# Substitutions in a nanobody against an ATP-cone domain-containing protein

The target is an ATP-cone domain-containing protein.

Target sequence: MDLAKSITDAKLRVIKNDGTLIEFHPDQLRAALSEFTNNPDVIKRSEVLILTQLLSYSEIKQFDLKCIVYRTLRQLRYSKVANQYYRKKLAHEL

Starting nanobody, numbered sequentially along the chain: QVQLVESGGGLVQAGGSLRLSCAASGSISSFDDMGWYRQAPGKQREVVATSILGSITVYADSVKGRFTISRDNDKNTVDLQMNNLKPEDTADYYCRAFRFDRSGTFYDYWGQGTQVTVSS

Backbone model:
């Protein structure tokens, strides 16, 4: 199964805090992870596990998407990457 | 050499229950994910339920509250308890497991499928 294609074909939408709907694009997830690590194995494993969780959604609140990313990084034991992601992407949302 | 073998499919009346089982064979380290997908005729394969890293559980909205995934790491099995079945649950159900090894290589395994038919 090509997870990126499956997500794109489902036309997953992200609901921003102001109610605006935007399309989720898998390349944006990879780019976001790449802000916090240059390790390709960390990026790919995190991406696969995050996209697998997104298969169950047709739309998702932006906050919940960020929580999935953070939780997945934590469960993978990528704690430094997870903390940096939280500080930049989540701390201002709470 | 990992092989996934499904069992437990069959014909059941609406409102009934079935339990699907999937066993992984071979010399196996732990999987990053074990779960169930389904495909009805003429439709794309979709996630039903998956157990990620042993601690994250994901369900499709259409099955939430009716289906329960359970995973046994000692037996390398993943089961799907399906309650209050509906005709729209009719599909081929596939077990899937994936893992990454220490060098970062991705291994993605699929079972052969087991048919579930729900009659009204």
């Amino acid at each position: 199964m090509d997870l990126a294609k499956s997500i794109t074909d489902a036309k997953l939408r992200v609901i921003k805090n102001d109610g605006t709907l935007i399309e989720f694009h898998p390349d944006q997830l990879r780019a976001a992870l790449s802000e916090f690590t240059n390790n390709p194995d960390v990026i790919k494993r995190s991406e696969v596990l995050i996209l697998t969780q997104l298969l169950s959604y047709s739309e998702i609140k932006q906050f919940d998407l960020k929580c999935i990313v953070y939780r997945t990084l934590r469960q993978l034991r990528y704690s430094k990457v997870a903390n940096q992601y939280y500080r930049k992407k989540l701390a201002h949302e709470l | 050499q990992v092989q996934l073998v499904e069992s437990g499919g069959g014909l059941v009346q609406a409102g009934g229950s079935l339990r699907l089982s999937c066993a992984a064979s071979g010399s196996i380290s732990s999987f990053d994910d074990m779960g169930w997908y389904r495909q009805a005729p003429g439709k794309q394969r979709e996630v039903v339920a998956t157990s990620i890293l042993g601690s994250i559980t994901v369900y499709a909205d259409s099955v939430k509250g009716r289906f329960t995934i359970s995973r046994d790491n000692d037996k390398n099995t993943v089961d799907l308890q399906m309650n209050n079945l509906k005709p729209e649950d009719t599909a081929d159900y596939y077990c899937r497991a994936f893992r990454f090894d220490r060098s970062g290589t991705f291994y993605d395994y699929w079972g052969q499928g087991t048919q579930v038919t729900v009659s009204s």

All structures and binding effects described here are computed predictions, not measurements.

1. In the D33A/I52V mutant, predicted recognition of the target improves over the starting design. In the binder's CDR2, I52 rests against target T52 and Q53, whereas the shorter valine meets target L49 and Q53. In CDR1, D33 only grazes target T52, and alanine makes no lasting contact. Binder V58 gains target S56, and target R45 trades a salt bridge with binder D32 for a backbone hydrogen bond with binder D101. Smaller side chains may let the loops settle differently, though neither substitution can be credited alone. This mutant becomes the baseline, the design on which further substitutions are made.

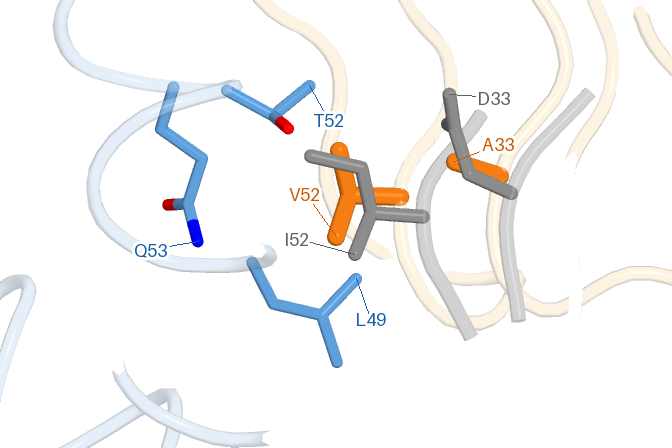
I52V and D33A near target L49, T52 and Q53, with old side chains in gray, new ones in orange and target residues in blue. These views use one predicted model apiece and draw its polar contacts as dashes; the text counts only contacts that most of the models share.

2. Compared with the baseline, the binder carrying F100R/D101E shows a large loss of predicted affinity. In CDR3, F100 lies against target K44, R45 and V48, and D101 makes the backbone hydrogen bond to target R45. The mutant cannot be placed reliably on the target. An aromatic ring suits the hydrocarbon stems of lysine and arginine, whereas another positive charge could be repelled, although D101E may contribute too. Neither substitution is kept.

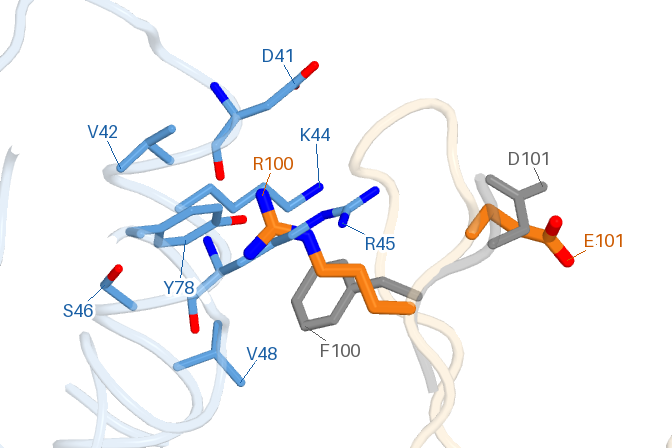
F100R and D101E laid onto the baseline pose, near target D41, K44, R45 and V48.

3. For I56D/R102L, the predicted interface is far worse than the baseline's. Binder I56, in CDR2, nestles against target Q53, R71 and Q75, while R102, in CDR3, only brushes target R45. No dependable binding mode emerges. I56D is the likelier cause, since it puts a short, charged group where a nonpolar side chain was packed. The baseline stands.

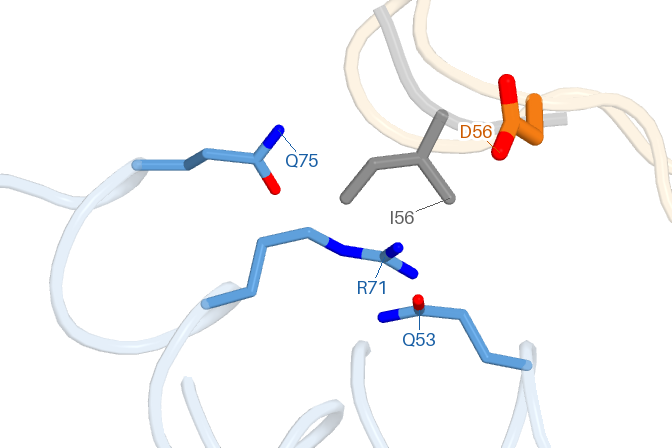
I56D with target Q53, R71 and Q75.

4. S103D leaves the nanobody about as good a binder as the baseline, by prediction. This CDR3 serine skims target D41, and the aspartate finds no steady partner. The position seems peripheral enough to tolerate a negative charge, but the substitution is not carried forward.

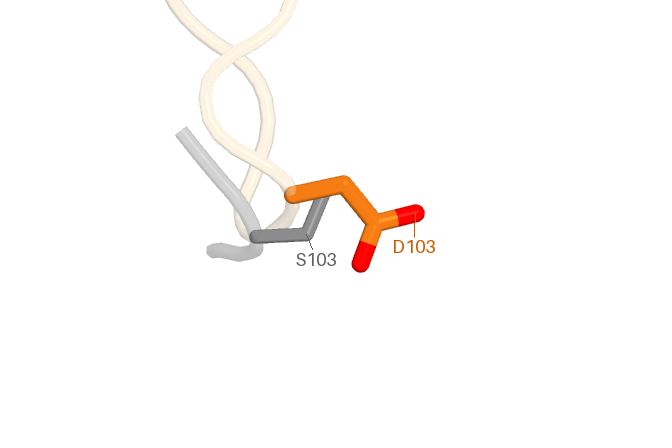
S103D, with no target residue close enough to be drawn.

5. I56D/V58H/G104Y seems, in the predictions, to hurt binding severely. Besides replacing I56, it alters the neighbouring CDR2 residue V58, which sits against target Q53 and S56. It also puts a large ring at CDR3 position 104, where glycine lightly touches target K44 and R45. With no trustworthy pose, the effects cannot be separated, although I56D is shared with mutant 3. None is retained.

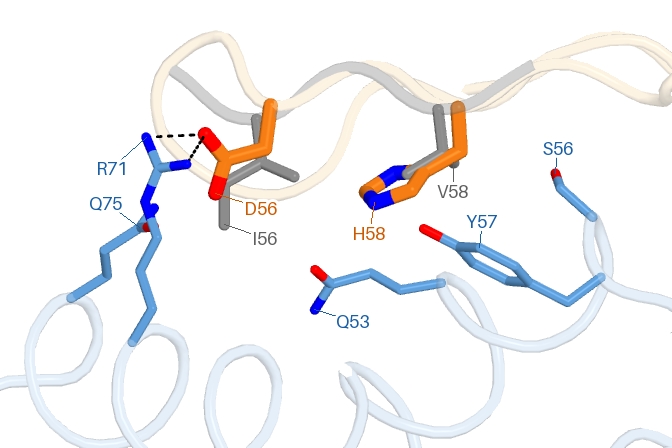
V58H and I56D with target Q53, S56, Y57, R71 and Q75.

6. In the Y59N/D101Q mutant, modelled recognition of the target is poorer than in the baseline. Binder position 59, in CDR2, just reaches target S56 as either tyrosine or asparagine. Binder Q101 loses the backbone hydrogen bond to target R45, which pairs with binder D32 again, and binder F98 exchanges target L49 for L3. An aspartate at 101 may help hold CDR3 near the positive arginine, but Y59N could also matter. Both substitutions are dropped.

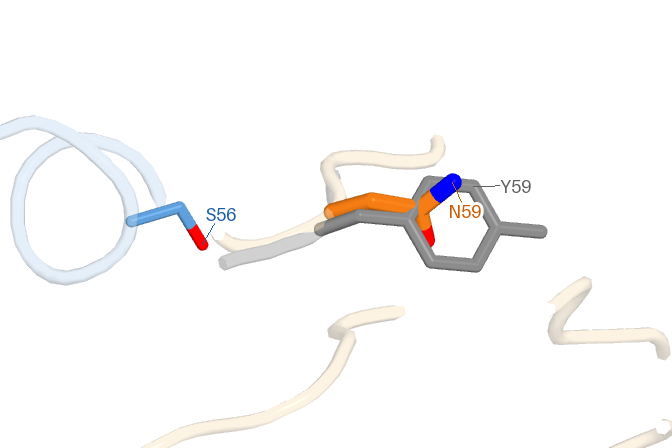
Y59N with target S56.

7. Relative to the baseline, the binder carrying I56W/S103L shows a steep fall in computed affinity. No convincing complex is found. Binder S103 has only a marginal contact with target D41, so suspicion falls on position 56. Tryptophan is hydrophobic like isoleucine, but may be too bulky for the space among target Q53, R71 and Q75. The baseline is unchanged.

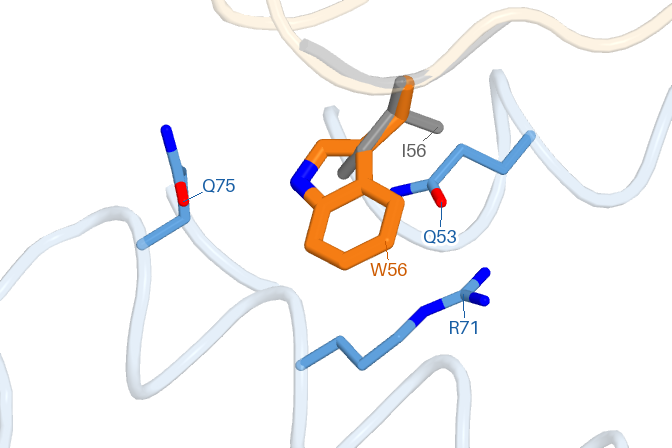
I56W with target Q53, R71 and Q75.

8. For F100Y/S103Y, the modelled interface is worse than the baseline's. Binder Y100 still lies against target K44, R45 and V48, and binder Y103 has no stable contact. Binder D101 loses its backbone hydrogen bond to target R45, the salt bridge from binder D32 returns, and binder T50 meets target T52. The added hydroxyl or the extra ring may nudge CDR3 out of its preferred position. The pair is set aside.

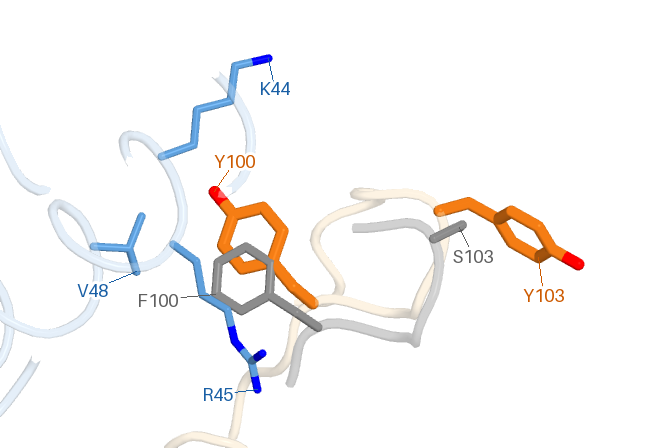
F100Y and S103Y with target K44, R45 and V48.

9. V58Y/F98L is predicted to leave the nanobody a much weaker binder than the baseline. Binder V58 fits against target Q53 and S56, and F98, in CDR3, covers target V48, L49 and T52. The mutant's placement is too uncertain to read contacts from. Crowding at 58 and lost packing at 98 are both plausible, and this mutant alone cannot distinguish them. It is not adopted.

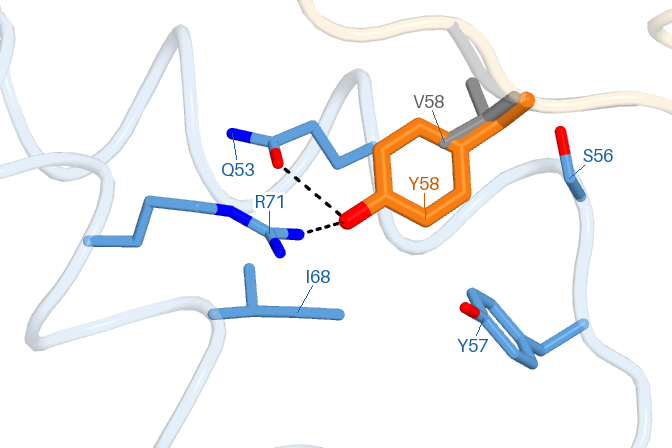
V58Y with target Q53, S56, Y57, I68 and R71.

10. I56N seems to do great harm to predicted binding. Isoleucine packs against target Q53, R71 and Q75; asparagine stays against R71 and hydrogen-bonds to both glutamines. New hydrogen bonds can look like progress, but polar groups must give up water to make them, and here they apparently fail to repay the lost nonpolar packing. This single substitution shows directly that the predictions depend on I56, which stays.

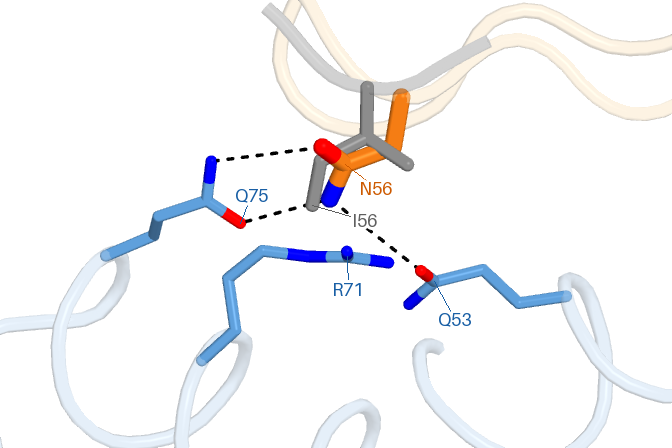
I56N with target Q53, R71 and Q75.

11. In the G104S mutant, computed recognition of the target improves over the baseline. The CDR3 glycine only grazes target K44 and R45. Serine hydrogen-bonds to target D41 and R45, rests against D41, and makes a backbone hydrogen bond with target K44. Its small hydroxyl can both donate and accept hydrogen bonds, which probably suits this patch of mixed charge, and no hydrophobic side chain is sacrificed to install it. G104S joins D33A/I52V in the baseline.

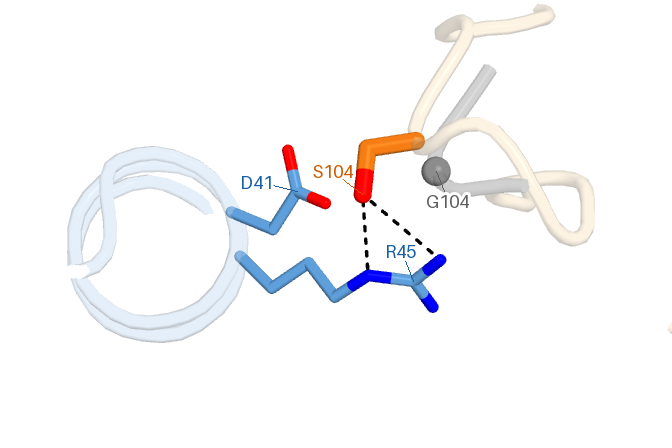
G104S with target D41 and R45.

12. Against the new baseline, the binder carrying F106L shows essentially no change in expected affinity. Leucine keeps this CDR3 position's contact with target V48 and adds target M1. Binder F98 moves from target V48 and L49 to M1, while binder D32 and V58 pick up target L49 and Y57, respectively. Gains and losses may cancel, and an aromatic ring seems unnecessary here. The baseline keeps F106.

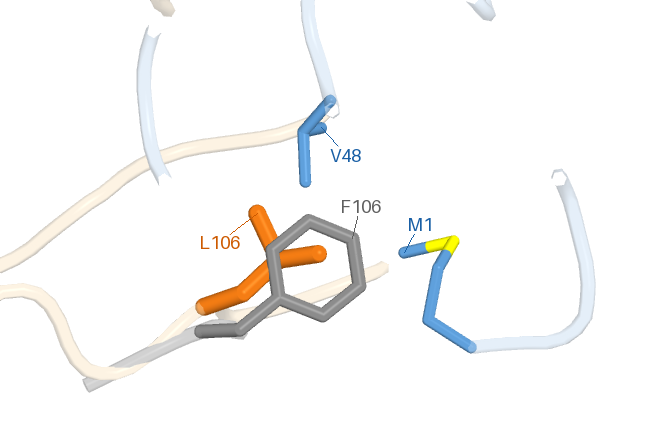
F106L with target M1 and V48.

13. For F98P/F100V, the computed interface is worse than the baseline's. Proline at binder position 98 keeps target V48 but gives up L49 and T52, while valine at 100 still reaches target K44, R45 and V48. Binder D101 and S104 lose their hydrogen bonds to target R45, and S104 no longer rests on target D41. New contacts from binder D32 to target R45 and L49, and from binder S55 to target R71, do not make up the difference. Smaller side chains and proline's constrained backbone may reshape CDR3. Neither substitution is kept.

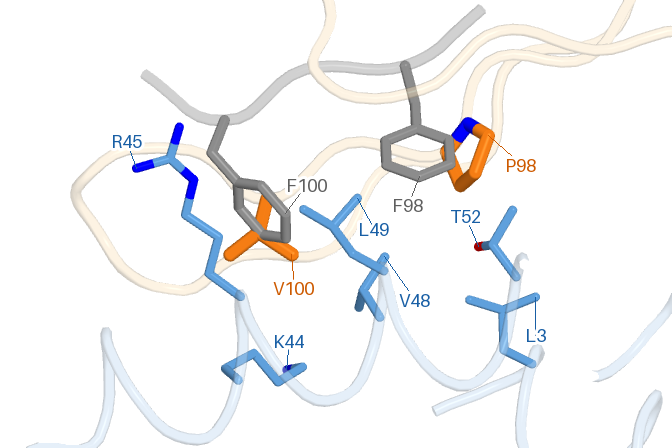
F100V and F98P with target L3, K44, R45, V48, L49 and T52.

14. V52S/F100L/S104T is expected to leave the nanobody a far weaker binder than the baseline. It makes binder position 52 polar beside target L49 and Q53, removes the ring lying on target K44, R45 and V48, and adds a methyl group to the residue bonded to target D41 and R45. Any of these could be costly, and no reliable structure is available to tell which. The baseline stands.

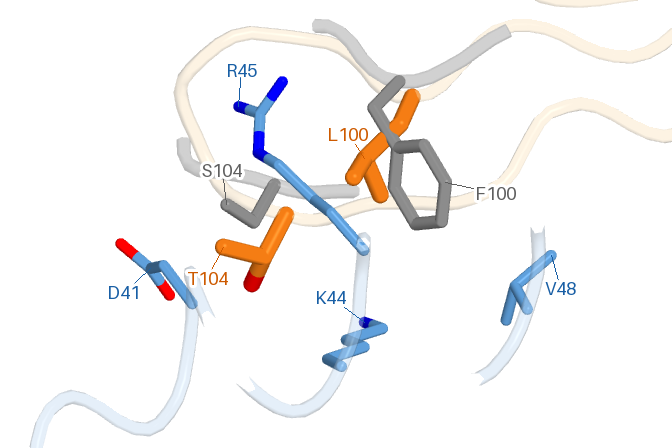
F100L and S104T laid onto the baseline pose, with target D41, K44, R45 and V48.

15. V52I/Y59D/F100Y appears to damage modelled binding badly. The nanobody shifts on the target: binder I52 now meets target N83 and Y86, and binder Y100 meets target Y70 and R74. Binder D59 has no steady partner, and binder V58, D101 and S104 lose their links to target S56, R45 and D41, respectively. Because the whole pose moves, the new contacts say little about any one substitution. All are discarded.

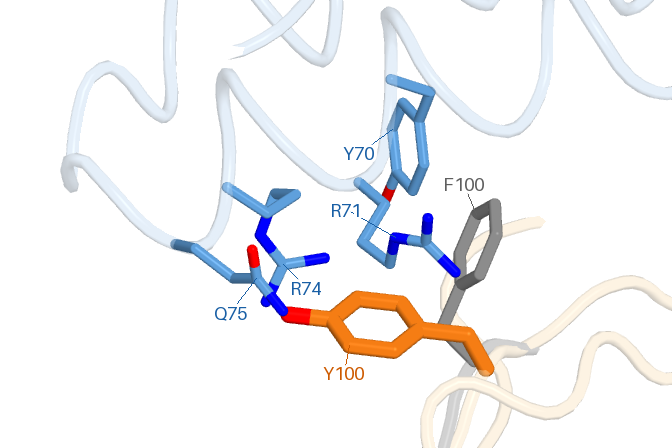
F100Y with target Y70, R71, R74 and Q75, the baseline binder laid onto the mutant's pose.

16. In the Y59N/F100Y mutant, predicted recognition of the target is far poorer than in the baseline. Binder N59, like the tyrosine before it, hardly touches target S56. Binder Y100 keeps target K44 and R45 but leaves V48 to pack against and hydrogen-bond with D41. Binder S104 loses its packing on target D41, and both it and binder D101 lose hydrogen bonds to target R45, though binder D32 and T50 gain contacts. The tyrosine may disturb the loop's polar network, but Y59N cannot be cleared. Neither is carried forward.

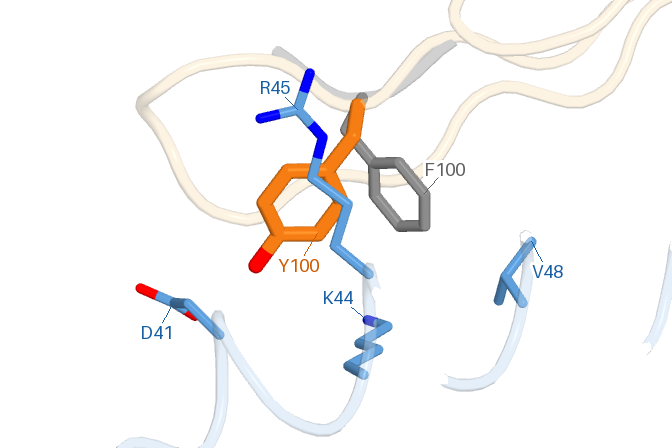
F100Y with target D41, K44, R45 and V48.

17. Compared with the baseline, the binder carrying S55N/Y59L/R96G shows a large drop in modelled affinity. In CDR2, N55 preserves serine's hydrogen bond to target Q75, and position 59 still skims target S56. In CDR3, glycine removes R96's faint contact with target M1 and L3. Binder F98 loses target V48 and L49, while binder D32 gains L49. These modest changes do not readily explain so large a loss, though glycine might loosen the base of the loop. The mutant is set aside.

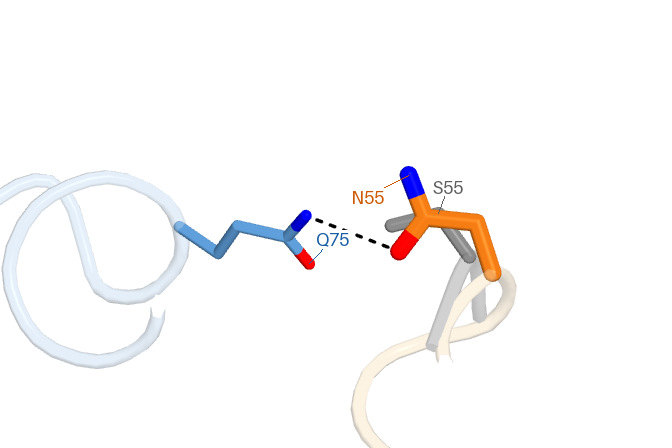
S55N with target Q75.

18. For G54A/F98L/R102E, the predicted interface is better than the baseline's. In CDR2, G54 has no steady contact, whereas A54 makes a backbone hydrogen bond to target Q75, as binder S55 now also does. Binder L98 keeps target T52 but not V48 or L49, and E102 only brushes target R45, as arginine did. Binder D32 gains packing on target L49, and framework Y37 on target L55. Alanine may steady the CDR2 turn, and glutamate may suit the nearby positive charge, but no substitution is isolated. The presence of F98L here suggests that V58Y was the greater problem in mutant 9. All three substitutions are kept.

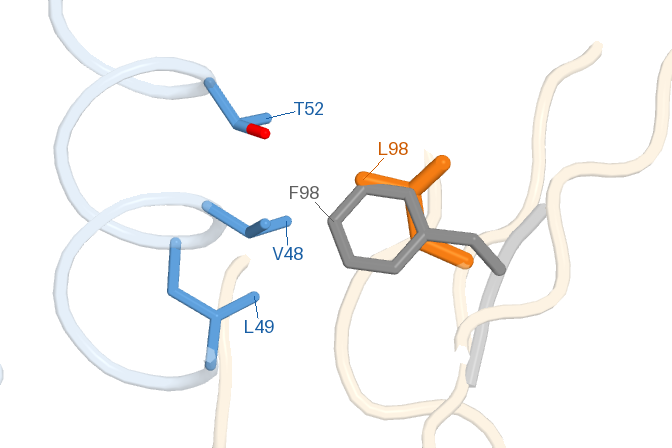
F98L with target V48, L49 and T52.

The best design overall is mutant 18, which carries D33A/I52V/G54A/F98L/R102E/G104S. It is predicted to bind far better than the starting nanobody, and its interface is modelled with confidence.

Final sequence: QVQLVESGGGLVQAGGSLRLSCAASGSISSFDAMGWYRQAPGKQREVVATSVLASITVYADSVKGRFTISRDNDKNTVDLQMNNLKPEDTADYYCRALRFDESSTFYDYWGQGTQVTVSS

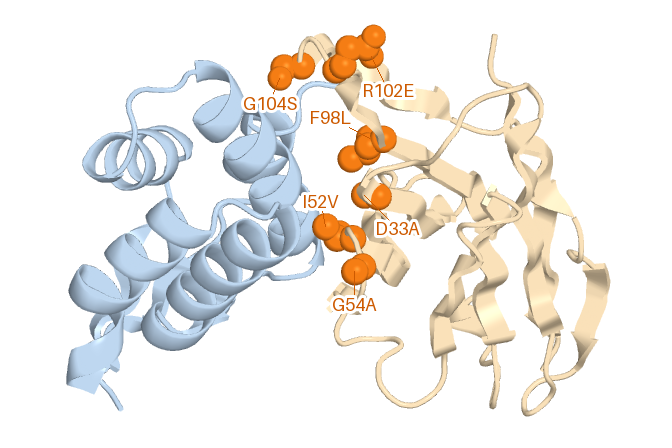
The whole final complex, with the target in pale blue, the binder in pale orange and side chains that differ from the start as orange spheres.

Against this largely helical site, the predictions favor compact aliphatic side chains in CDR2. Binder V52, L53, I56 and V58 cover a surface formed by target L49, Q53, S56, Y57, R71, Q75 and L76. The evidence is firmest for isoleucine at 56, even though its partners are polar or charged. Binder A54 and S55 add hydrogen bonds to target Q75, and framework Y37 and V47 add packing on target L55.

In CDR3, the predictions favor serine at 104, bonded to target D41, K44 and R45, and appear to favor keeping D101 with its backbone bond to target R45. Phenylalanine seems preferred at binder position 100, over target K44, R45 and V48: every mutant replacing it fares worse, though each also carries other substitutions. Binder positions 98 and 106 can accommodate leucine or phenylalanine, and 103 tolerates aspartate.

The predictions argue against polar or charged residues at binder position 56. Less certainly, because the substitutions come in combinations, they disfavor large rings at 56 or 58, proline at 98, and replacing Y59 despite its slight contact. They favor adding a small polar group where it reaches the target's charged patch without displacing existing hydrophobic packing.